# Replacements in a minibinder against a Streptomyces DUF1579 protein

A phenylalanine flanked by acidic residues marked the modelled binding site on the target, a DUF1579 domain-containing protein from Streptomyces. All structures and effects here came from computation, and none was confirmed by experiment.

Target: MYDEVPALRDAKRADIAGSWLCVDHTEVTLRPDGKAVIHLLDGQEFDFDDRWRLSGTGTWELTDERMGWNDGQHVRVALTSRTASATRAPGPAEPRDELTERAPAPDAYTWTFELRRDNREELELYFFFGDPDSRSTYVLRRKQP

Starting binder: SRVSREAVRERLRKAARRPRMREVLEELVERIGEERLLRIAREYVEQGMQAYQFARALIDLERRLAAQ

In silico complex, binder last:
């Protein structure tokens, strides 16, 4: 049995709409009309190791579709119109490149973000990446006014 | 719709880029063969497992088989 962050089930679309930030200039804007605007968002899960970052537009939704053993709400963000791609420099904790074949940046991609609250009860959108034993998370935090 | 065999292979290939997962997957292939590994991995993907859950399930499978 795995020790997981408690699933959220009470978020509303209004809680999710807005702009979200991560490090290295990542910004994701989730508009109330369901449009998503994506700037320099990294691949999730195993795709993080390909080091591509995508910018473009698409759609988003708040869903409660089950994801493995996690039955809380998720935010699905689909990039359907790519405007740019970039390559992230390898970090000190990333695998060695000489042994890794990296996939090219895709033209379309869908992220599935899990939801949690931090110790101040502020909502965070996140996904896991990297070594599963490290449980590293890629965390988007709401842009402050 | 059903997850394709190619999608499962690609997920396993990307997982194997991590040394711990490569070792686990090599042991699994040795113990049960690639075909059965693909069927099990497809079941995990069809359940909607994210990468952490997928990796943990494969690690647990290898440990259970190694204990036999």
């Amino acid at each position: 049995m795995y020790d997981e962050v408690p699933a959220l089930r009470d978020a509303k679309r209004a809680d999710i709409a807005g702009s979200w930030l991560c490090v290295d200039h990542t910004e994701v804007t989730l508009r109330p009309d369901g449009k998503a605007v994506i700037h320099l968002l990294d691949g999730q899960e195993f795709d993080f190791d390909d080091r591509w970052r995508l910018s473009g537009t698409g759609t988003w939704e708040l869903t409660d579709e089950r994801m493995g053993w996690n039955d809380g709400q998720h935010v699905r963000v689909a990039l359907t119109s790519r405007t740019a791609s970039a390559t992230r420099a390898p970090g000190p904790a990333e695998p060695r490149d000489e042994l890794t074949e990296r996939a090219p940046a895709p033209d379309a991609y869908t992220w599935t973000f899990e939801l949690r609250r931090d110790n101040r009860e502020e909502l965070e959108l996140y996904f896991f990446f990297g070594d599963p034993d490290s449980r590293s998370t890629y965390v988007l935090r709401r842009k402050q006014p | 719709s059903r997850v394709s065999r190619e999608a499962v292979r690609e997920r396993l290939r990307k997982a194997a880029r991590r040394p711990r997962m490569r070792e686990v997957l090599e042991e699994l292939v040795e113990r049960i063969g690639e075909e059965r590994l693909l069927r099990i991995a497809r079941e995990y993907v069809e359940q909607g497992m994210q990468a952490y859950q997928f990796a943990r399930a494969l690690i647990d499978l290898e440990r259970r088989l190694a204990a036999q």

The starting binder was the first baseline, and each mutant was compared with the baseline of its time. Every replacement was in the binder.

## 1. Lys14, Gln50, Arg56

Lys14 to Gln altered a helix 1 residue paired with target Asp47 and Asp50. Gln50 to Met changed a loop contact with target Met67, and Arg56 to Gly, in helix 4, removed the partner of target Asp133. The mutant was predicted to be deleterious. No reliable pose emerged, perhaps because the acidic site needed the lost positive charges.

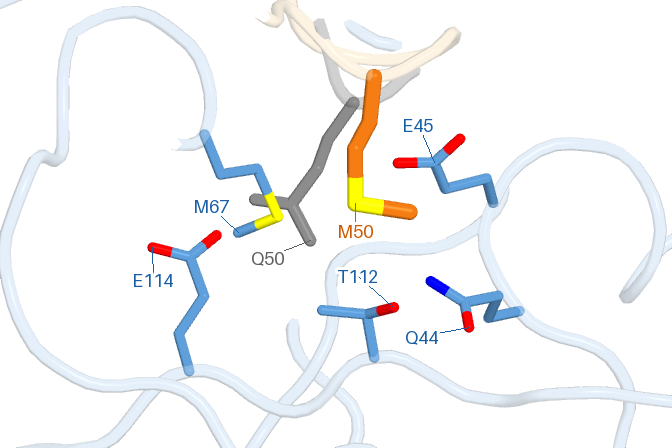
Gln50 to Met near target Glu45 and Met67, with the old side chain gray, the new one orange and target residues blue. The close-ups each come from a single predicted structure, whose polar contacts are dashed; the discussion ignores those that don't recur across predictions.

## 2. Arg11, Arg18, Ala51

Arg11 to Lys and Ala51 to Gly changed helical residues touching target Phe46. Arg18 to Asn shortened a loop residue that reached target Asp49, Pro95 and Gly130. The combination was computed to be unfavorable. Lys11 paired with target Glu45 and Gly51's backbone hydrogen-bonded to it, but Asn18 held no lasting contact, probably lacking arginine's reach and charge.

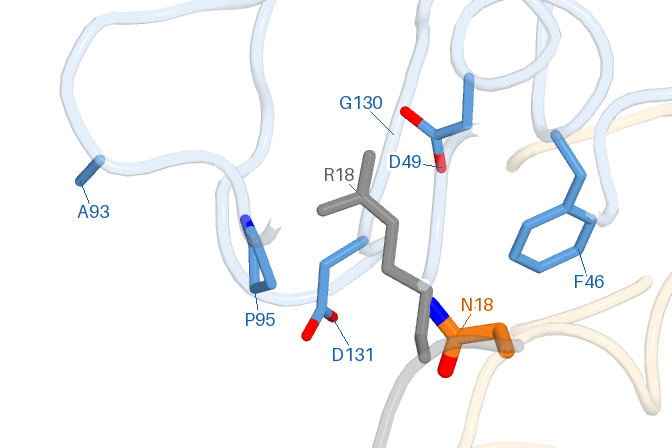
Arg18 to Asn near target Asp49, Pro95 and Gly130.

## 3. Arg17, Ala51, Gln53

Arg17 to Ile replaced a helix 1 residue linked to target Asp50 and the backbones of Phe46 and Glu101. It accompanied Ala51 to Gly and Gln53 to Phe, which had touched target Phe46 and Trp69, respectively. The effect was predicted to be strongly deleterious. Placement became uncertain, possibly because isoleucine cannot supply arginine's polar bonds.

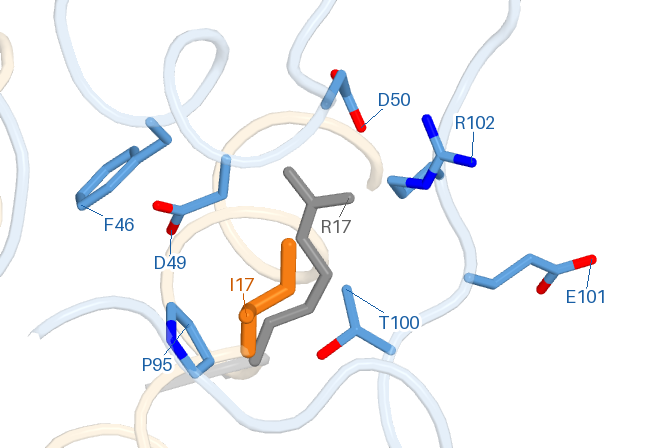
Arg17 to Ile, overlaid on the baseline pose, near target Phe46, Asp50 and Glu101.

## 4. Arg17, Arg18, Arg42

Arg17 to Ala and Arg18 to Ser removed the partners of target Asp50 and Asp49, while Arg42 to Glu changed a noncontacting helix 3 position. This was computed to be highly unfavorable, with no dependable pose. Lost charge complementarity was a likely cause.

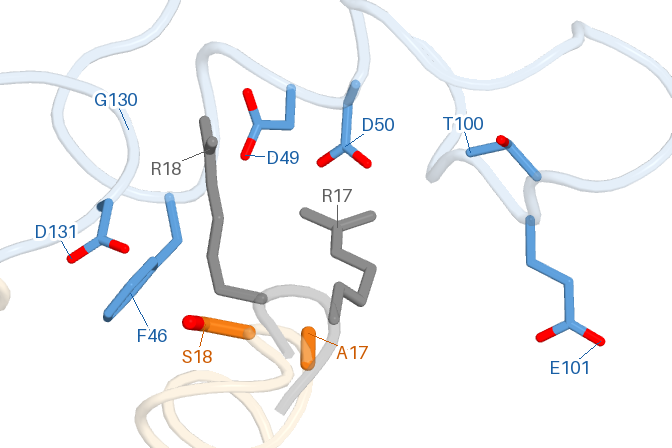
Arg17 to Ala and Arg18 to Ser near target Asp49 and Asp50.

## 5. Arg18, Gln47, Gln53

Arg18 to Ser, opposite target Asp49, came with Gln47 to Glu in helix 3, whose backbone bonded to target Gly68, and Gln53 to Glu beside target Trp69. The mutant was predicted to be markedly deleterious and could not be placed reliably. Each replacement made the binder more negative, plausibly a poor match for this surface.

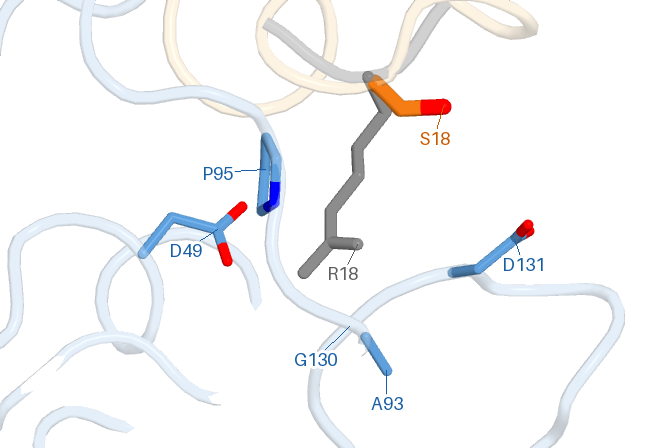
Arg18 to Ser, overlaid on the baseline pose, near target Asp49 and Pro95.

## 6. Gln50, Phe54, Glu62

Gln50 to Glu changed the contact with target Met67. In helix 4, Phe54 to Met removed a ring lying against target Phe46, and Glu62 to Asn changed a noncontacting residue. The set was computed to be favorable and became the baseline.

Glu50 hydrogen-bonded to target Thr112 but sat near the like-charged Glu45, while Met54 and Asn62 made no lasting contact. Binder Arg18 and Met21 now met target Phe46, so repacking may have helped, though no single replacement could be credited.

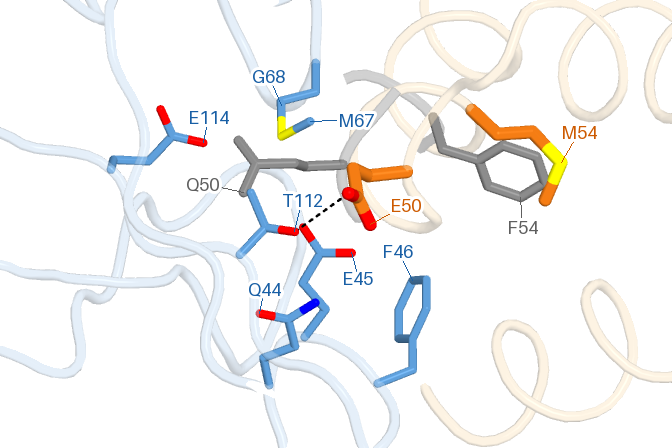
Gln50 to Glu and Phe54 to Met near target Glu45, Phe46 and Thr112.

## 7. Glu46, Glu50, Ala57

Glu50 to Asn removed the charge beside target Glu45. Glu46 to Asp in helix 3 and Ala57 to Ser in helix 4 changed noncontacting positions. Predicted to be strongly beneficial, this mutant became the baseline.

Asn50 hydrogen-bonded to target Glu45 and rested against Met67. Binder Asp46 stayed clear, and Ser57 only grazed the target. Exchanging repulsion for a hydrogen bond was the likeliest explanation, although that replacement was not isolated.

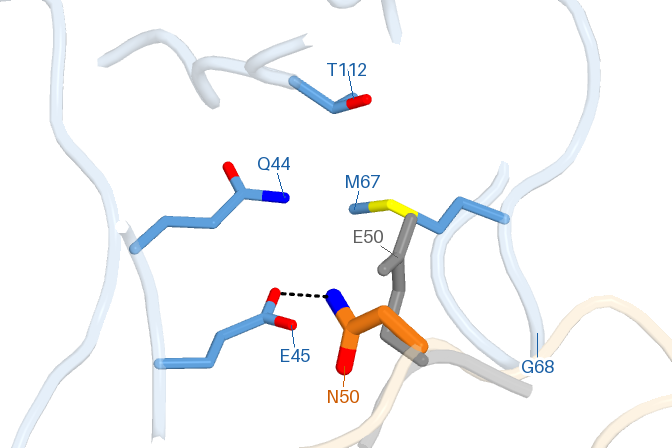
Glu50 to Asn near target Glu45 and Met67.

## 8. Ala15, Ala51, Ser57

Ala15 to Glu and Ala51 to His enlarged residues against target Phe46, while Ser57 to Thr changed a glancing contact with target Trp69. The result was computed to be very unfavorable. Glu15 still touched that phenylalanine, but His51 did not. Its ring may have been too bulky, or Glu15 unsuited to the acidic surroundings.

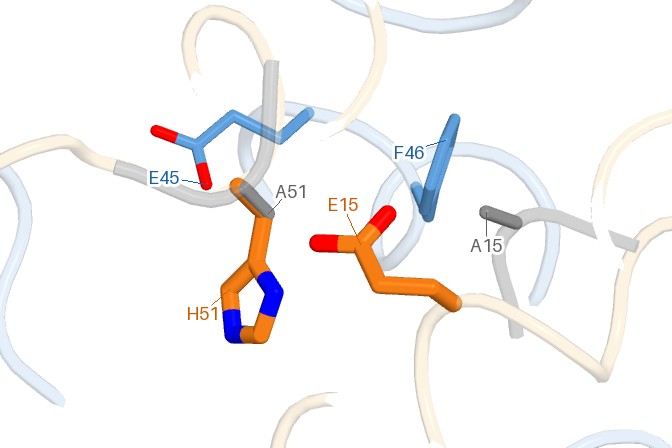
Ala51 to His and Ala15 to Glu near target Glu45 and Phe46.

## 9. Arg22, Tyr52, Arg56

Tyr52 to Phe removed a helix 4 hydroxyl from a residue bonded to the backbones of target Asp131, Pro132 and Arg135. Arg56 to Glu reversed a charge near target Pro132 and Arg135, and Arg22 to Tyr changed a noncontacting helix 2 position. These were predicted to be severely deleterious together. No trustworthy pose remained, possibly reflecting the missing hydroxyl or added acid.

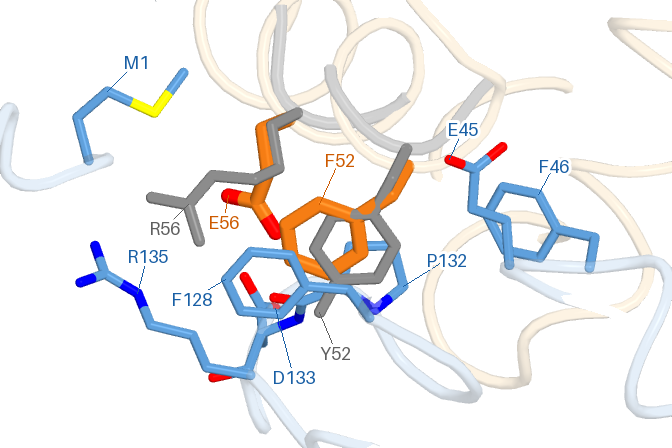
Tyr52 to Phe and Arg56 to Glu, overlaid on the baseline pose, near target Phe128, Pro132 and Arg135.

## 10. Arg18, Gln53, Ala55

Arg18 to Ala removed the partner of target Asp49, and Gln53 to Gly changed a residue bonded to target Met67's backbone. Ala55 to Tyr enlarged a helix 4 contact with target Phe46 and Pro132. The mutant was computed to be strongly unfavorable, and its pose shifted. Tyr55 hydrogen-bonded to target Asp133 but left Phe46. That bond apparently could not offset what Ala18 and Gly53 had lost.

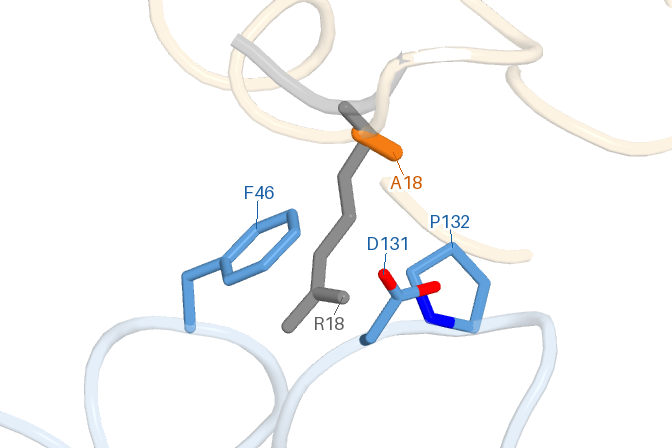
Arg18 to Ala near target Phe46, Asp131 and Pro132, with the old binder overlaid on the new pose.

## 11. Ala15, Arg22, Arg56

Ala15 to Asn, beside target Phe46, accompanied the noncontacting Arg22 to Met and Arg56 to Ser, beside target Met1, Tyr2 and Pro132. The effect was predicted to be deleterious. Ser56 hydrogen-bonded to target Pro132 and Arg135, but the binder shifted, Asn15 lost contact and Lys14 left its aspartate partners. Weaker helix 1 anchoring may have outweighed the new bonds.

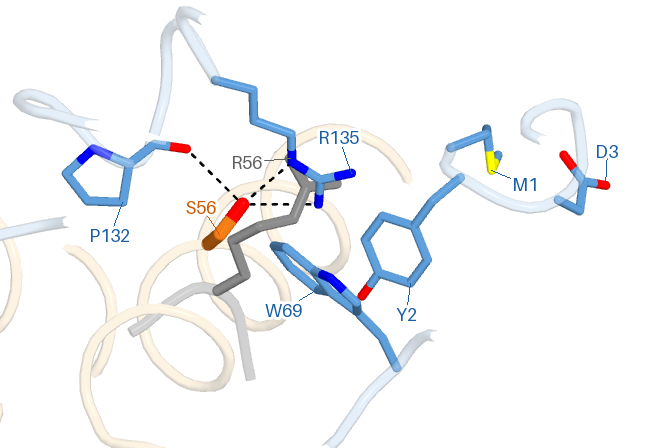
Arg56 to Ser near target Trp69, Pro132 and Arg135.

## 12. Arg22, Tyr52, Arg63

Tyr52 to Lys replaced the ring against target Phe128, Phe129 and Pro132, while Arg22 to Tyr and Arg63 to Gln changed noncontacting helical positions. This was computed to be highly unfavorable, leaving the pose unresolved. Lysine probably could not reproduce tyrosine's flat packing and hydroxyl bonds, though Tyr22 was also shared with mutant 9.

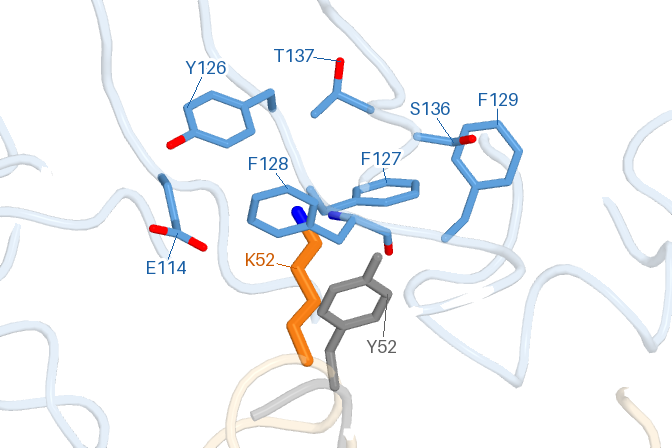
Tyr52 to Lys, overlaid on the baseline pose, near target Phe128 and Phe129.

## 13. Arg18, Asn50, Gln53

Arg18 to Asn, Asn50 to Leu and Gln53 to Glu changed the polar partners of target Asp49, Glu45 and Met67, respectively. The mutant was predicted to be strongly deleterious. Asn18 kept only target Phe46, and Leu50 lay against target Gly68. Glu53 paired with target Arg66, apparently too little compensation for the lost polar bonds.

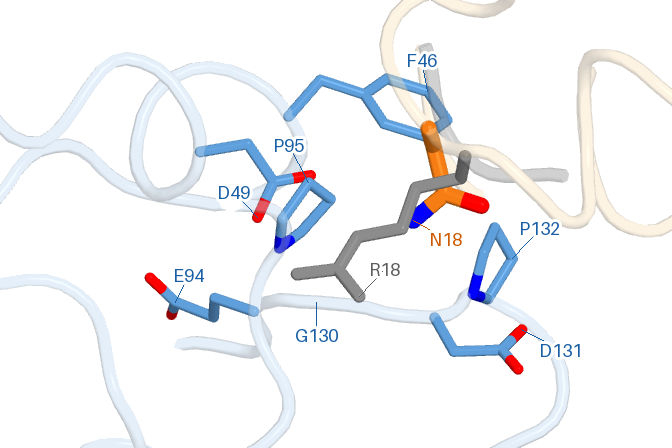
Arg18 to Asn near target Phe46, Asp49 and Pro95.

## 14. Arg17, Arg20, Met21

Arg17 to His changed the partner of target Asp50. In helix 2, Arg20 to Lys altered the partner of target Asp133, and Met21 to Arg put charge against target Phe46 and Pro132. The combination was computed to be very unfavorable, without a credible pose. Shorter, mostly uncharged histidine was one plausible cause.

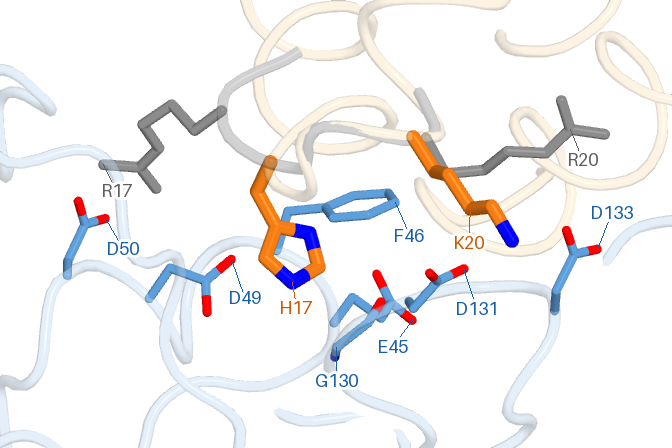
Arg17 to His and Arg20 to Lys, overlaid on the baseline pose, near target Asp50 and Asp133.

## 15. Arg17, Gly48, Met49

Arg17 to Lys kept the charge facing target Asp50. Gly48 to Phe and Met49 to Thr changed loop residues holding target Gly68's backbone and Trp69. The outcome was predicted to be markedly deleterious. All the new side chains merely brushed the target, and binder Asn50 lost packing. Charge alone seemed insufficient at position 17, and the loop may have been distorted.

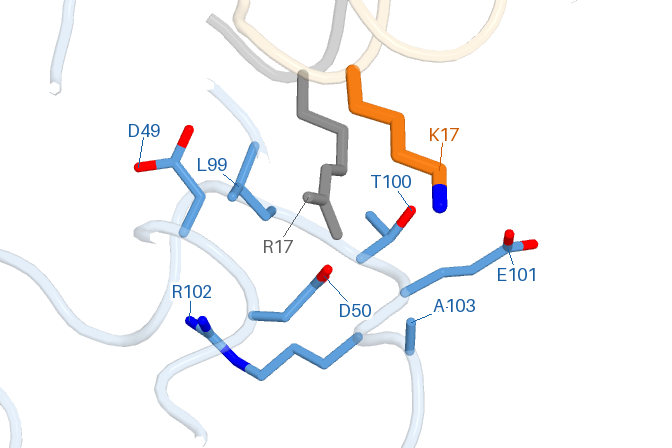
Arg17 to Lys near target Asp50, Leu99 and Glu101.

## 16. Ala15, Met21, Ser57

Ala15 to Met and Met21 to Asp changed residues against target Phe46, and Ser57 to Ile changed a marginal contact. The mutant was predicted to be neutral, so the baseline stayed.

Met15 kept target Phe46, and Ile57 made no lasting contact. Asp21 approached the like-charged target Asp131, perhaps offset by binder Arg20 newly pairing with it. Binder Lys14 lost target Asp50, and Arg17 lost its bond to target Phe46, suggesting these links were individually dispensable.

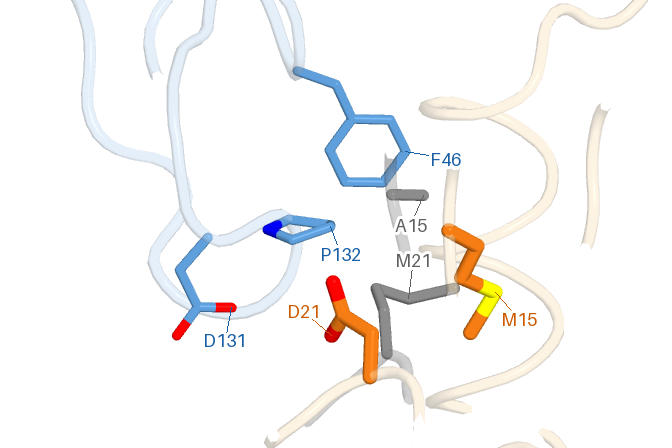
Met21 to Asp and Ala15 to Met near target Phe46, Asp131 and Pro132.

## 17. Arg13, Arg17, Gly48

Arg13 to Gly changed a helix 1 residue grazing target Glu101. Arg17 to Asn and Gly48 to Ala changed the partners of target Asp50 and Gly68. This was computed to be unfavorable. Asn17 only skimmed the target, Gly13 and Ala48 held nothing steadily, and binder Met49 left target Trp69. As in mutant 15, the loop may have needed glycine's backbone freedom.

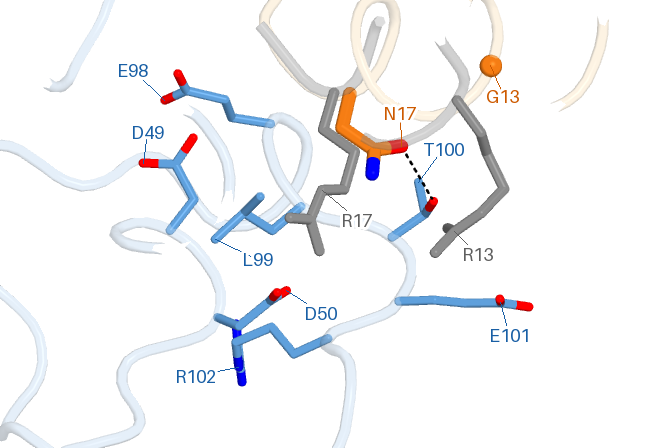
Arg17 to Asn and Arg13 to Gly near target Asp50, Thr100 and Glu101.

## The resulting design

Mutant 7 was the best overall, predicted to be far better than the start, with a confidently modelled interface. It carried Glu46 to Asp, Gln50 to Asn, Phe54 to Met, Ala57 to Ser and Glu62 to Asn.

Final binder: SRVSREAVRERLRKAARRPRMREVLEELVERIGEERLLRIAREYVDQGMNAYQMARSLIDLNRRLAAQ

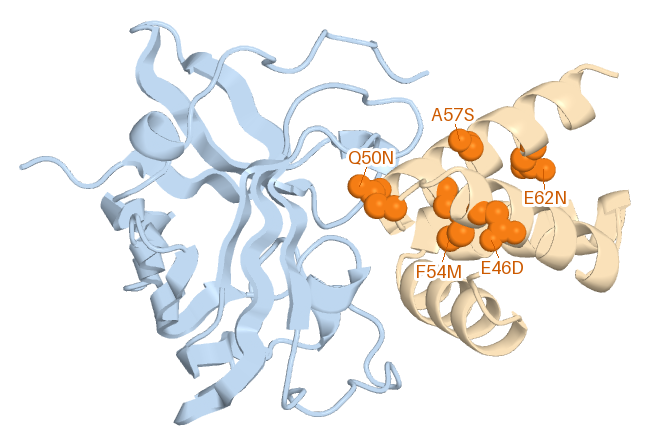
The final complex, with the target pale blue, the binder pale orange and side chains differing from the start as orange spheres.

## What the target wanted

Because replacements came in groups, these preferences remained inferences. The predictions favored arginine at binder positions 17 and 18, facing target Asp50 and Asp49, supported by basic residues at 14 and 20. They favored Tyr52 against the target's Phe128 to Arg135 stretch and alanine at 51 and 55 beside target Phe46. Binder Gly48, Met49 and Gln53 suited target Met67 to Trp69, while a neutral hydrogen-bond donor, Asn50, suited target Glu45.

Positions 15, 21 and 57 tolerated some change. The predictions argued against shortening the key arginines, replacing Tyr52 or Gly48, adding bulk at 51 or 55, and placing an acid beside target Glu45.